Researcher: The target is the HicB-like antitoxin of toxin-antitoxin system domain-containing protein from Thalassospira.

Target sequence: MKQTYWGLVHTDDDGSFGISFPDFPGCVSAADTMTDLVELGTEALNFHIEGMHADGEDIPAPSPVVELEDGAVGIVAITATIPGKKRRINLTLDANLIDLIEAKYGKRAVSSFLEEAGRKAL

Starting minibinder sequence: SLSLLEYILAVYYFADQYFRNPGIDTSKDPFFKAYKKAADEAVEEYERTGDVEAVGEKLKEKLLELGEKYGIYVKYSERSKMLIFRRRPAKQ

Here is the predicted structure of the unmutated complex.
Amino acid sequence: MKQTYWGLVHTDDDGSFGISFPDFPGCVSAADTMTDLVELGTEALNFHIEGMHADGEDIPAPSPVVELEDGAVGIVAITATIPGKKRRINLTLDANLIDLIEAKYGKRAVSSFLEEAGRKAL
Amino acid sequence: SLSLLEYILAVYYFADQYFRNPGIDTSKDPFFKAYKKAADEAVEEYERTGDVEAVGEKLKEKLLELGEKYGIYVKYSERSKMLIFRRRPAKQ
Repeated sequence: MKQTYWGLVHTDDDGSFGISFPDFPGCVSAADTMTDLVELGTEALNFHIEGMHADGEDIPAPSPVVELEDGAVGIVAITATIPGKKRRINLTLDANLIDLIEAKYGKRAVSSFLEEAGRKAL
Repeated sequence: SLSLLEYILAVYYFADQYFRNPGIDTSKDPFFKAYKKAADEAVEEYERTGDVEAVGEKLKEKLLELGEKYGIYVKYSERSKMLIFRRRPAKQ
């Protein structure tokens, strides 16, 4: 499911851009161009939402109104993917592949590896 | 595009500017204090060595370690070559 949230755009004296999300305190990113800021801001927002979902937190609905804070120079719409409930599944995979994943990323990393790879491929 | 070092410094700057009022005082938060200390040490190292890539990689590794220590989700994105982090809010 997709939802669109407001991102507040900020600048610094060096011409870098920052983005913050009023609906998600603690979710920030930065870039040296606006195009990169949208891309990196989208990744940060999706990562933040995935973490909230994994923690069992409710994902807030988009606020219909945002106020510019001191220093904010603009507002952008950022579309995030809202994760569904986790489902337990059974897989049969090459044992050598499983061993390689666990050796590189840790013994409990197979589910996270597959989710990340699947999202990247889509 | 920002180097990894520049990105990490910019994220700290914007987090410090924009989270004070929603209940996070970055000057008192143990993770952000450690973040600032690590970032300041990295800048000093960069001033000595001039090697922005090596300093950025070392700082990245330190921030992943701090994330584990302070319960902060930290992800390094191979696609964007950037650190992405999430502070877990206090339970209500």

Modeller: Every structure and effect discussed here is predicted, and none rests on a measurement.

Researcher: The first step is F85E. The binder's Phe85, on strand 2, only grazes the target's Gly26 and Phe47. With this swap, would the complex be more or less stable?

Modeller: Less stable, by prediction, so the start remains the working design. No reliable binding pose emerges. Such light contacts hardly explain that, though glutamate may support the binder's strand less well than phenylalanine.

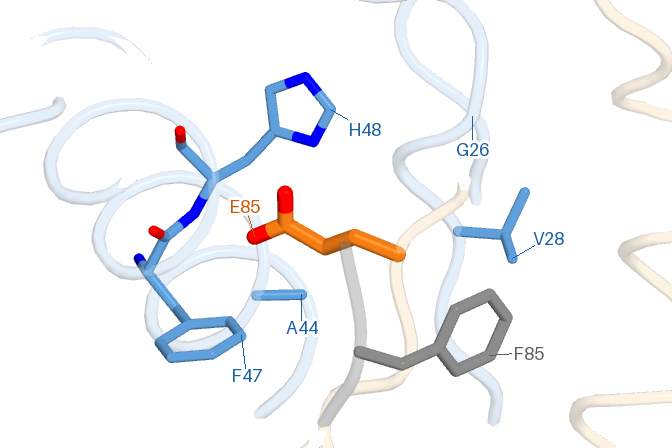
F85E overlaid on the earlier pose, with the old side chain gray, the new one orange and target residues, including Gly26 and Phe47, blue. These views use one predicted model apiece and draw its polar contacts as dashes; the text goes by what most predictions agree on, which may be fewer bonds.

Researcher: On binder helix 1, Phe14 lies against the target's His10, Thr11, Asp12, Ser16, Phe17, Gly18 and Ala30. How does F14N affect the thermodynamic favourability of binding?

Modeller: It is predicted to go down, and Phe14 stays. The variant cannot be placed on the target with confidence. A small, polar asparagine probably cannot cover the broad strand surface that the ring does.

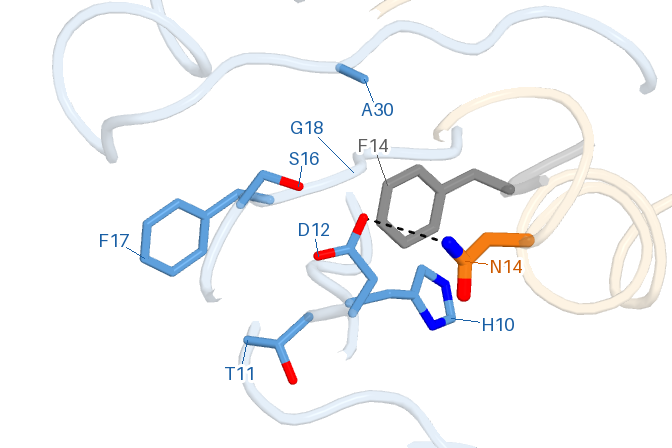
F14N among target residues including His10, Asp12, Phe17 and Gly18.

Researcher: The binder's Tyr7, also on helix 1, hydrogen-bonds to target Ser29 and rests on Ala30. What consequence does Y7V have for binding?

Modeller: Predicted binding becomes weaker, so the swap is dropped. Again the pose is uncertain. Valine has neither tyrosine's reach nor its hydroxyl, and either loss could matter.

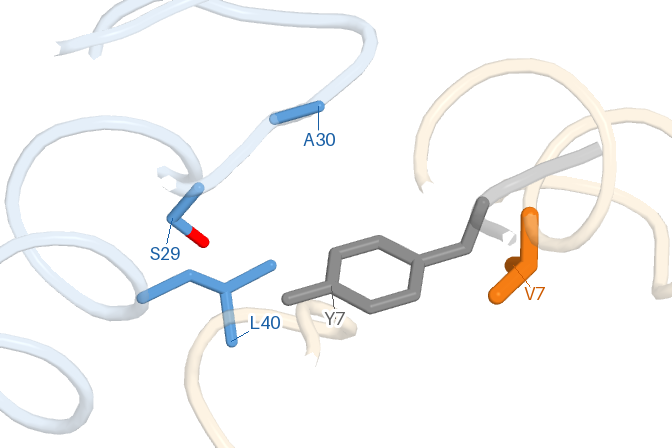
Y7V overlaid on the earlier pose, near target Ser29, Ala30 and Leu40.

Researcher: L2M/Y73E changes two binder loop residues. Leu2 touches target Ala31 and Asp32, with a backbone hydrogen bond to the latter. Tyr73 touches target Phe47 and Asp55 and hydrogen-bonds to Asp55. Does the pair help or hurt?

Modeller: It helps in the predictions, and both swaps enter the working design. Met2 keeps leucine's contacts, Glu73 retains only Phe47, and binder Arg86 gains a hydrogen bond to the backbone of target His48. Flexible methionine may fit more comfortably, but neither swap can be credited alone.

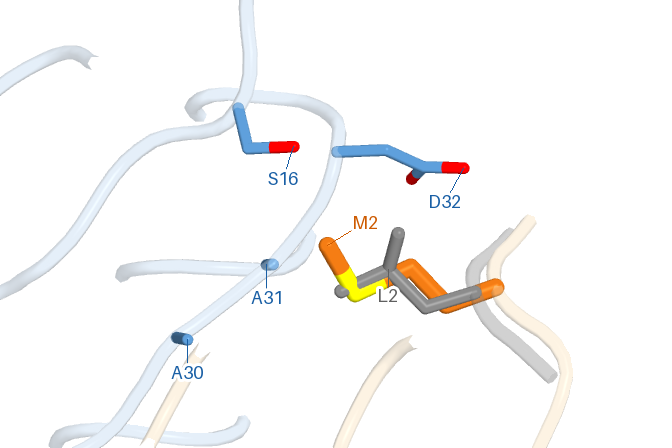
L2M beside target Ser16, Ala30, Ala31 and Asp32.

Researcher: Ser80, in a binder loop, hydrogen-bonds to Glu43 on a target helix. Is S80N likely to reinforce the interaction?

Modeller: No, it is expected to undermine it, so serine stays. Asn80 keeps the hydrogen bond and also touches target Leu40. The contacts show no obvious penalty, but the larger amide may sit awkwardly in this loop.

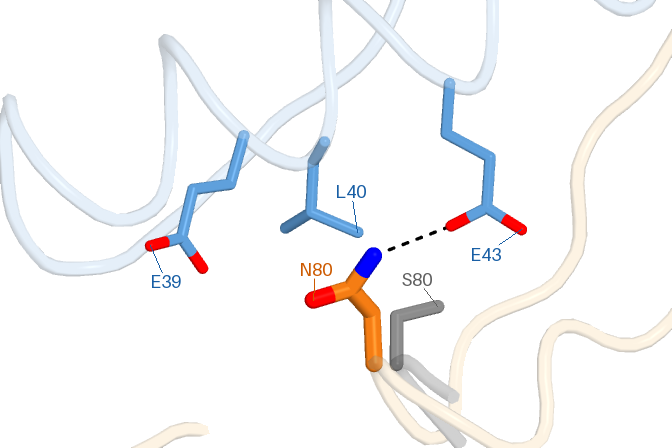
S80N beside target Glu39, Leu40 and Glu43.

Researcher: If S80L replaced that serine and its bond to Glu43, would the complex be more or less stable?

Modeller: Far less stable, as modelled, and the swap is set aside. Leu80 meets target Glu39, Leu40 and Glu43, and binder Lys75 gains a salt bridge to Glu43, but serine's hydrogen bond is gone. Taken with asparagine, this suggests that the acidic patch suits a side chain both small and polar.

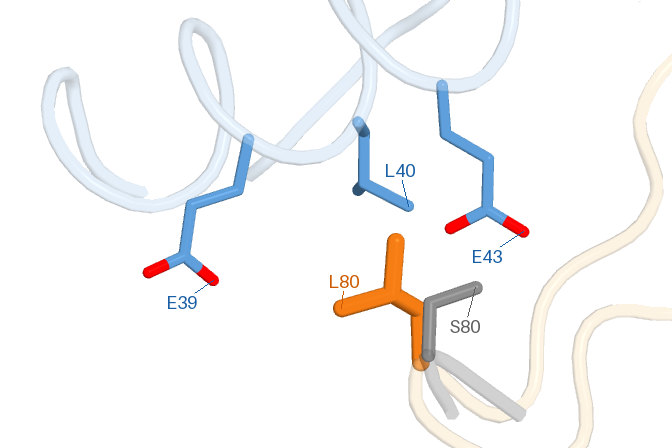
S80L with target Glu39, Leu40 and Glu43.

Researcher: Pro22, in binder helix 1, has no lasting contact with the target. How is the favourability of binding affected by P22R?

Modeller: It goes up in the predictions, and Arg22 is carried forward. The arginine only brushes target Glu69, but binder Tyr18 now meets target Pro25 and Gly26 and hydrogen-bonds to the Gly26 backbone. Binder Phe19 leaves target Val28, and binder Arg86 loses its bond to the backbone of target Gly51. Removing proline may let the helix settle differently against the target loop.

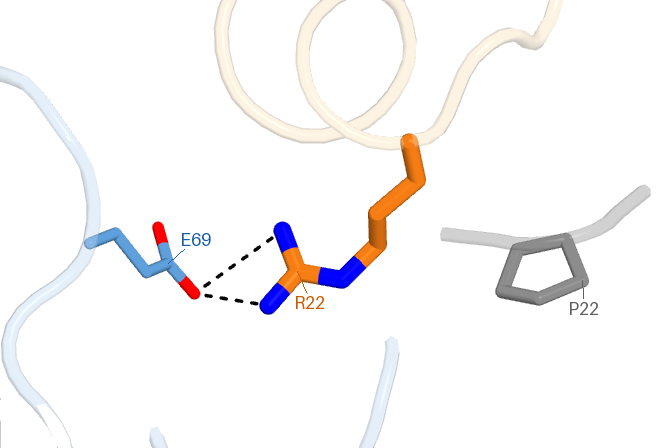
P22R near target Glu69, with the old binder overlaid on the new pose.

Researcher: Next is A39L/V74I. Ala39, in binder helix 2, makes no steady target contact, and Val74, on strand 1, skims target Phe47. What does the pair do to binding?

Modeller: Computed binding becomes weaker, so neither is kept. Leu39 still has no steady partner and Ile74 still skims Phe47. The contacts do not explain the result or single out either swap.

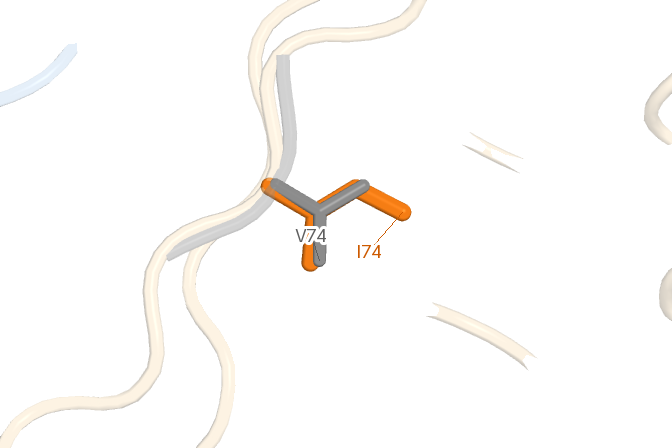
V74I, with no target residue near enough to be drawn.

Researcher: Met82, on binder strand 2, leans on target Leu40. Does M82L help or hurt?

Modeller: It is predicted to hurt badly, and methionine stays. Leu82 meets target Glu43 and Ala44 instead of Leu40. Binder Phe14 loses target Ser16, and binder Tyr18 loses Gly26, although binder Asn21 and Arg86 gain hydrogen bonds to target Glu69 and the Gly51 backbone, respectively. Leucine's branched shape may shift how the whole binder sits.

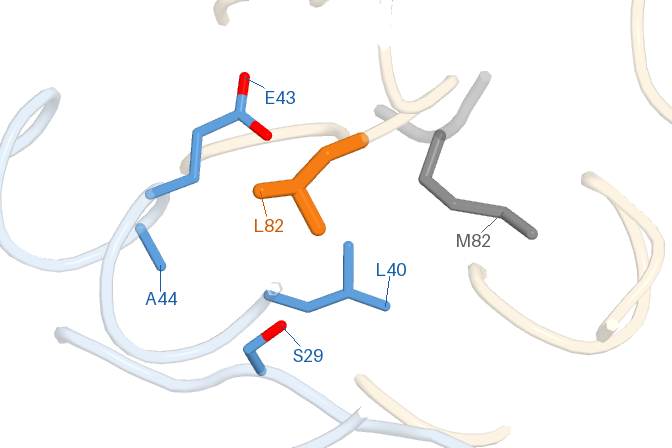
M82L among target Ser29, Leu40, Glu43 and Ala44.

Researcher: Ile84, on binder strand 2, sits against target Glu43, Ala44 and Phe47, while Pro89, in a binder loop, touches target Glu57. Is I84W/P89Y likely to reinforce the interaction?

Modeller: No, the prediction leaves it about as it is, and the working design stands. Trp84 keeps isoleucine's partners and adds target Leu40, while Tyr89 has no steady contact. Binder Arg86 moves its hydrogen bond from the backbone of target His48 to that of Gly51. There seems to be room for tryptophan, though the two effects might cancel.

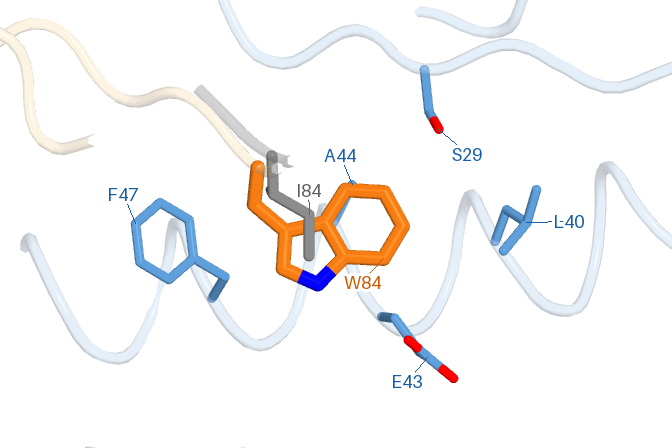
I84W with target residues including Leu40, Glu43, Ala44 and Phe47.

Researcher: Tyr18, on binder helix 1, covers target Ser20, Pro25, Gly26 and Val28 and hydrogen-bonds to the Gly26 backbone. Would Y18E make the complex more or less stable?

Modeller: More stable, by prediction, so Glu18 joins the working design. It keeps the Gly26 bond and the Val28 contact, and binder Arg22 now rests on Pro25. Removing the ring may make room for that arginine, a benefit that could depend on the surrounding residues.

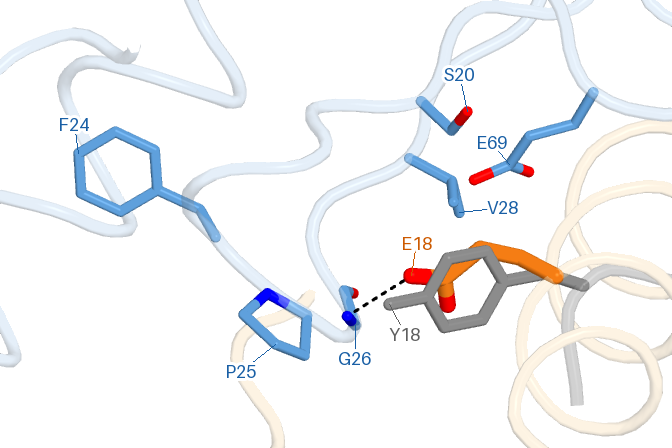
Y18E near target residues including Ser20, Pro25, Gly26 and Val28.

Researcher: The binder's loop residue Met2 lies on target Ala31 and Asp32, with a backbone hydrogen bond to Asp32. How does M2K affect the favourability of binding?

Modeller: It is computed to fall sharply, and Met2 stays. Lys2 retains those contacts and adds a hydrogen bond to target Ser16 and a salt bridge to Asp32, while binder Arg79 pairs with target Glu39. The added contacts do not explain the fall. Perhaps stripping water from lysine's charge costs more than they repay.

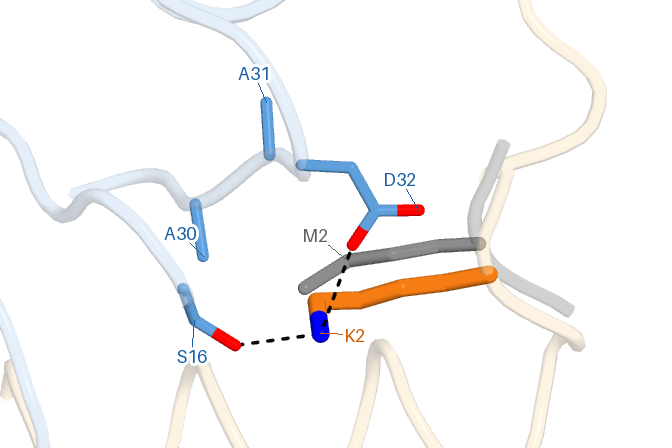
M2K beside target Ser16, Ala30, Ala31 and Asp32.

Researcher: What consequence does M2N have, replacing the same methionine over Ala31 and Asp32?

Modeller: Predicted binding becomes much weaker, so this swap is dropped too. Asn2 touches only Asp32, without the backbone bond, and binder Val11 loses target Ser29. Together with lysine, this suggests that the site prefers a nonpolar side chain.

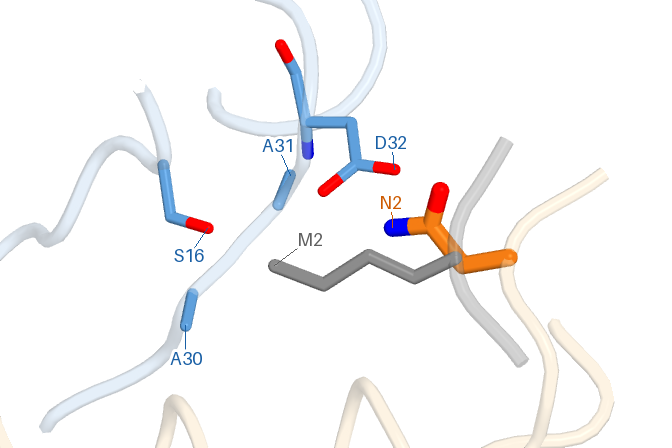
M2N with target Ser16, Ala30, Ala31 and Asp32.

Researcher: Arg87, in the loop after binder strand 2, makes only glancing contact with target His48. Does R87F help or hurt?

Modeller: It helps, as modelled, and Phe87 enters the working design. It lies against target Gly26 and Val28, and its backbone hydrogen-bonds to that of Gly26. Binder Arg86 trades its bond to the backbone of target His48 for one to Gly51. The ring probably covers a nonpolar patch and helps hold the two backbones together.

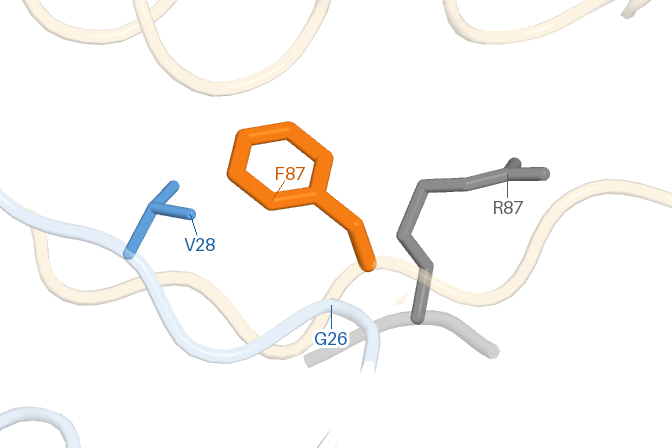
R87F beside target Gly26 and Val28.

Researcher: Back on binder strand 2, Met82 touches target Leu40. Is M82E likely to reinforce the interaction?

Modeller: No, it is expected to stay much the same, and methionine is retained. Glu82 still touches Leu40, though binder Glu18 loses its bond to the backbone of target Gly26. Unlike leucine, glutamate and methionine both have a slender stem of two methylene groups, so reaching Leu40 may matter more than being nonpolar.

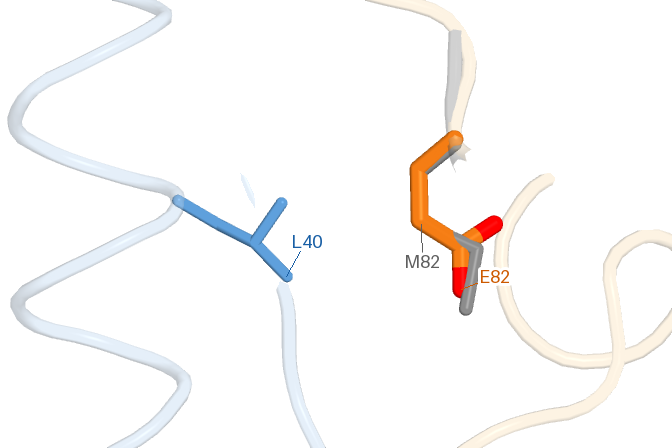
M82E next to target Leu40.

Researcher: Binder Phe14 still spans target His10 to Asp12, Ser16 to Gly18, and Ala30. If F14Y went in, would the complex be more or less stable?

Modeller: About equally stable in the predictions, so Phe14 stays. Tyr14 keeps most of the packing and hydrogen-bonds to Ser16 and to the backbones of Asp12 and Ser16, while binder Glu18 loses its bond to target Gly26. Given the asparagine result, the aromatic ring seems to be what counts.

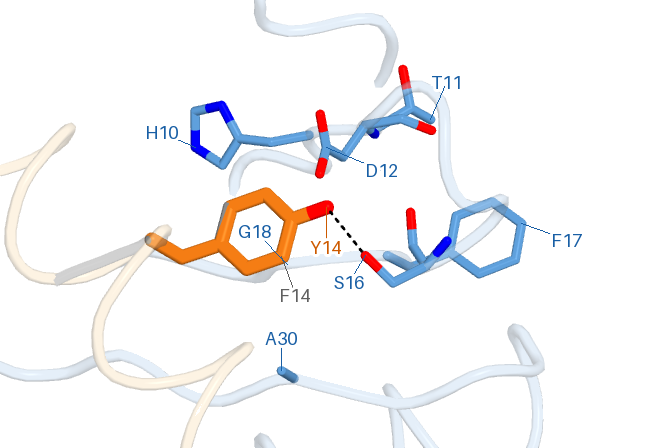
F14Y among target residues including His10, Asp12, Ser16 and Phe17.

Researcher: Its neighbour on helix 1, Tyr13, rests on target Asp12. How is the favourability of binding affected by Y13R?

Modeller: It is predicted to be essentially unaffected, and tyrosine stays. Arg13 forms salt bridges with target Asp12 and Asp14. Water may compete for those charges, leaving little gain over the ring's contact.

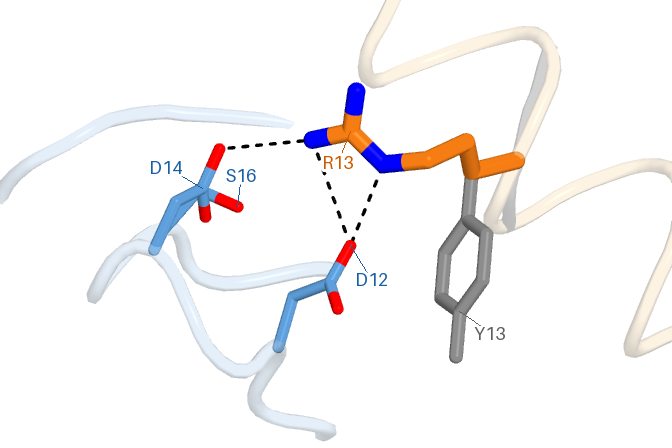
Y13R near target Asp12, Asp14 and Ser16.

Researcher: Binder Glu18 touches target Val28 and hydrogen-bonds to the Gly26 backbone. What happens to binding when E18Y restores the tyrosine?

Modeller: Computed binding is about unchanged, so Glu18 remains. Tyr18 regains its earlier contacts, binder Asn21 meets target Asp70, and binder Arg22 leaves Pro25 for salt bridges with target Glu69 and Asp70. Binder Phe87, however, loses its packing and backbone bond with Gly26. Glutamate's earlier advantage comes without Phe87, and with that ring present the two arrangements seem to balance.

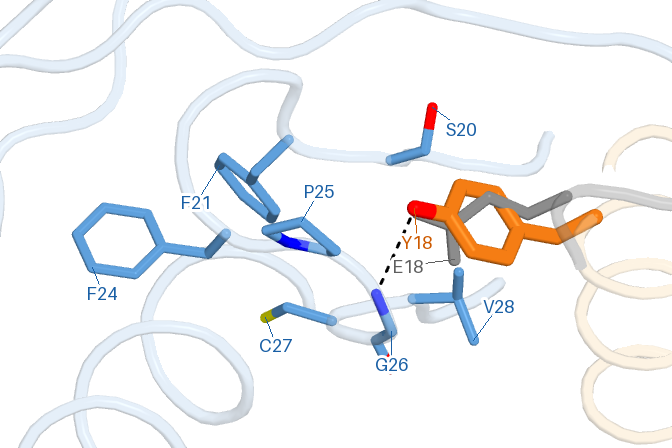
E18Y with target residues including Ser20, Pro25, Gly26 and Val28.

Researcher: Lys75, on binder strand 1, lies against target Phe47. Is K75W likely to reinforce the interaction?

Modeller: No, it is predicted to leave it roughly as it is, and lysine stays. Trp75 also touches just Phe47. Lysine's hydrocarbon stem may already supply what that contact needs.

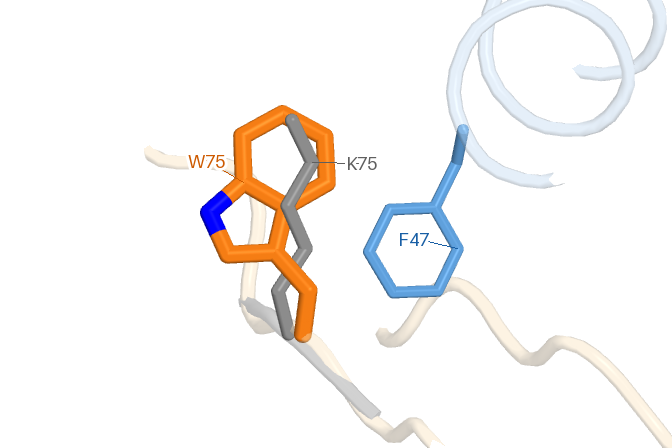
K75W beside target Phe47.

Researcher: Which design is best overall?

Modeller: The working design, carrying L2M/Y18E/P22R/Y73E/R87F. It is predicted to bind far better than the start, and its interface is modelled with confidence.

Its sequence: SMSLLEYILAVYYFADQEFRNRGIDTSKDPFFKAYKKAADEAVEEYERTGDVEAVGEKLKEKLLELGEKYGIEVKYSERSKMLIFRFRPAKQ

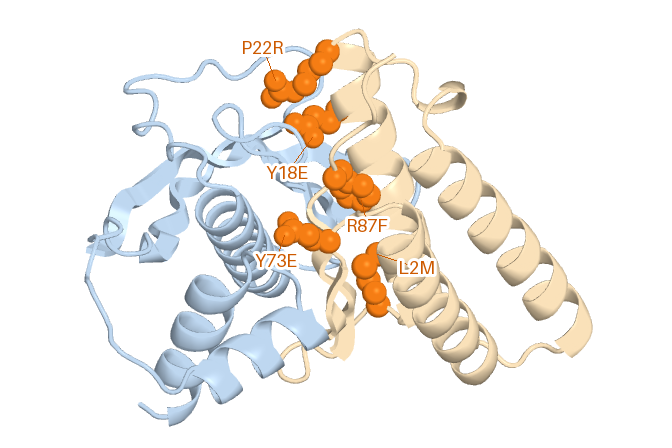
The whole final complex, with the target pale blue, the binder pale orange and side chains that differ from the start as orange spheres.

Researcher: What does this target want from a binder?

Modeller: Along the target's strands, the predictions favor an aromatic ring at binder position 14, tyrosine at 7 reaching target Ser29 and Ala30, and a nonpolar residue such as methionine at 2. Around target Gly26 and Val28, they favor phenylalanine at binder position 87 and glutamate or tyrosine at 18, with arginine over proline at 22.

Against the target's helix, they favor a small serine at binder position 80 bonding to Glu43, and methionine or glutamate at 82 reaching Leu40. Binder Ile84 and Arg86 cover target Phe47, and binder Arg86 and Arg88 pair with target Asp55 and Glu57, though no step isolates their contributions.

The predictions argue against lysine or asparagine at binder position 2, valine at 7, asparagine at 14, larger residues at 80, leucine at 82, glutamate at 85 and the A39L/V74I pair. They generally favor a side chain whose shape and polarity fit its site over one that merely adds hydrogen bonds or salt bridges.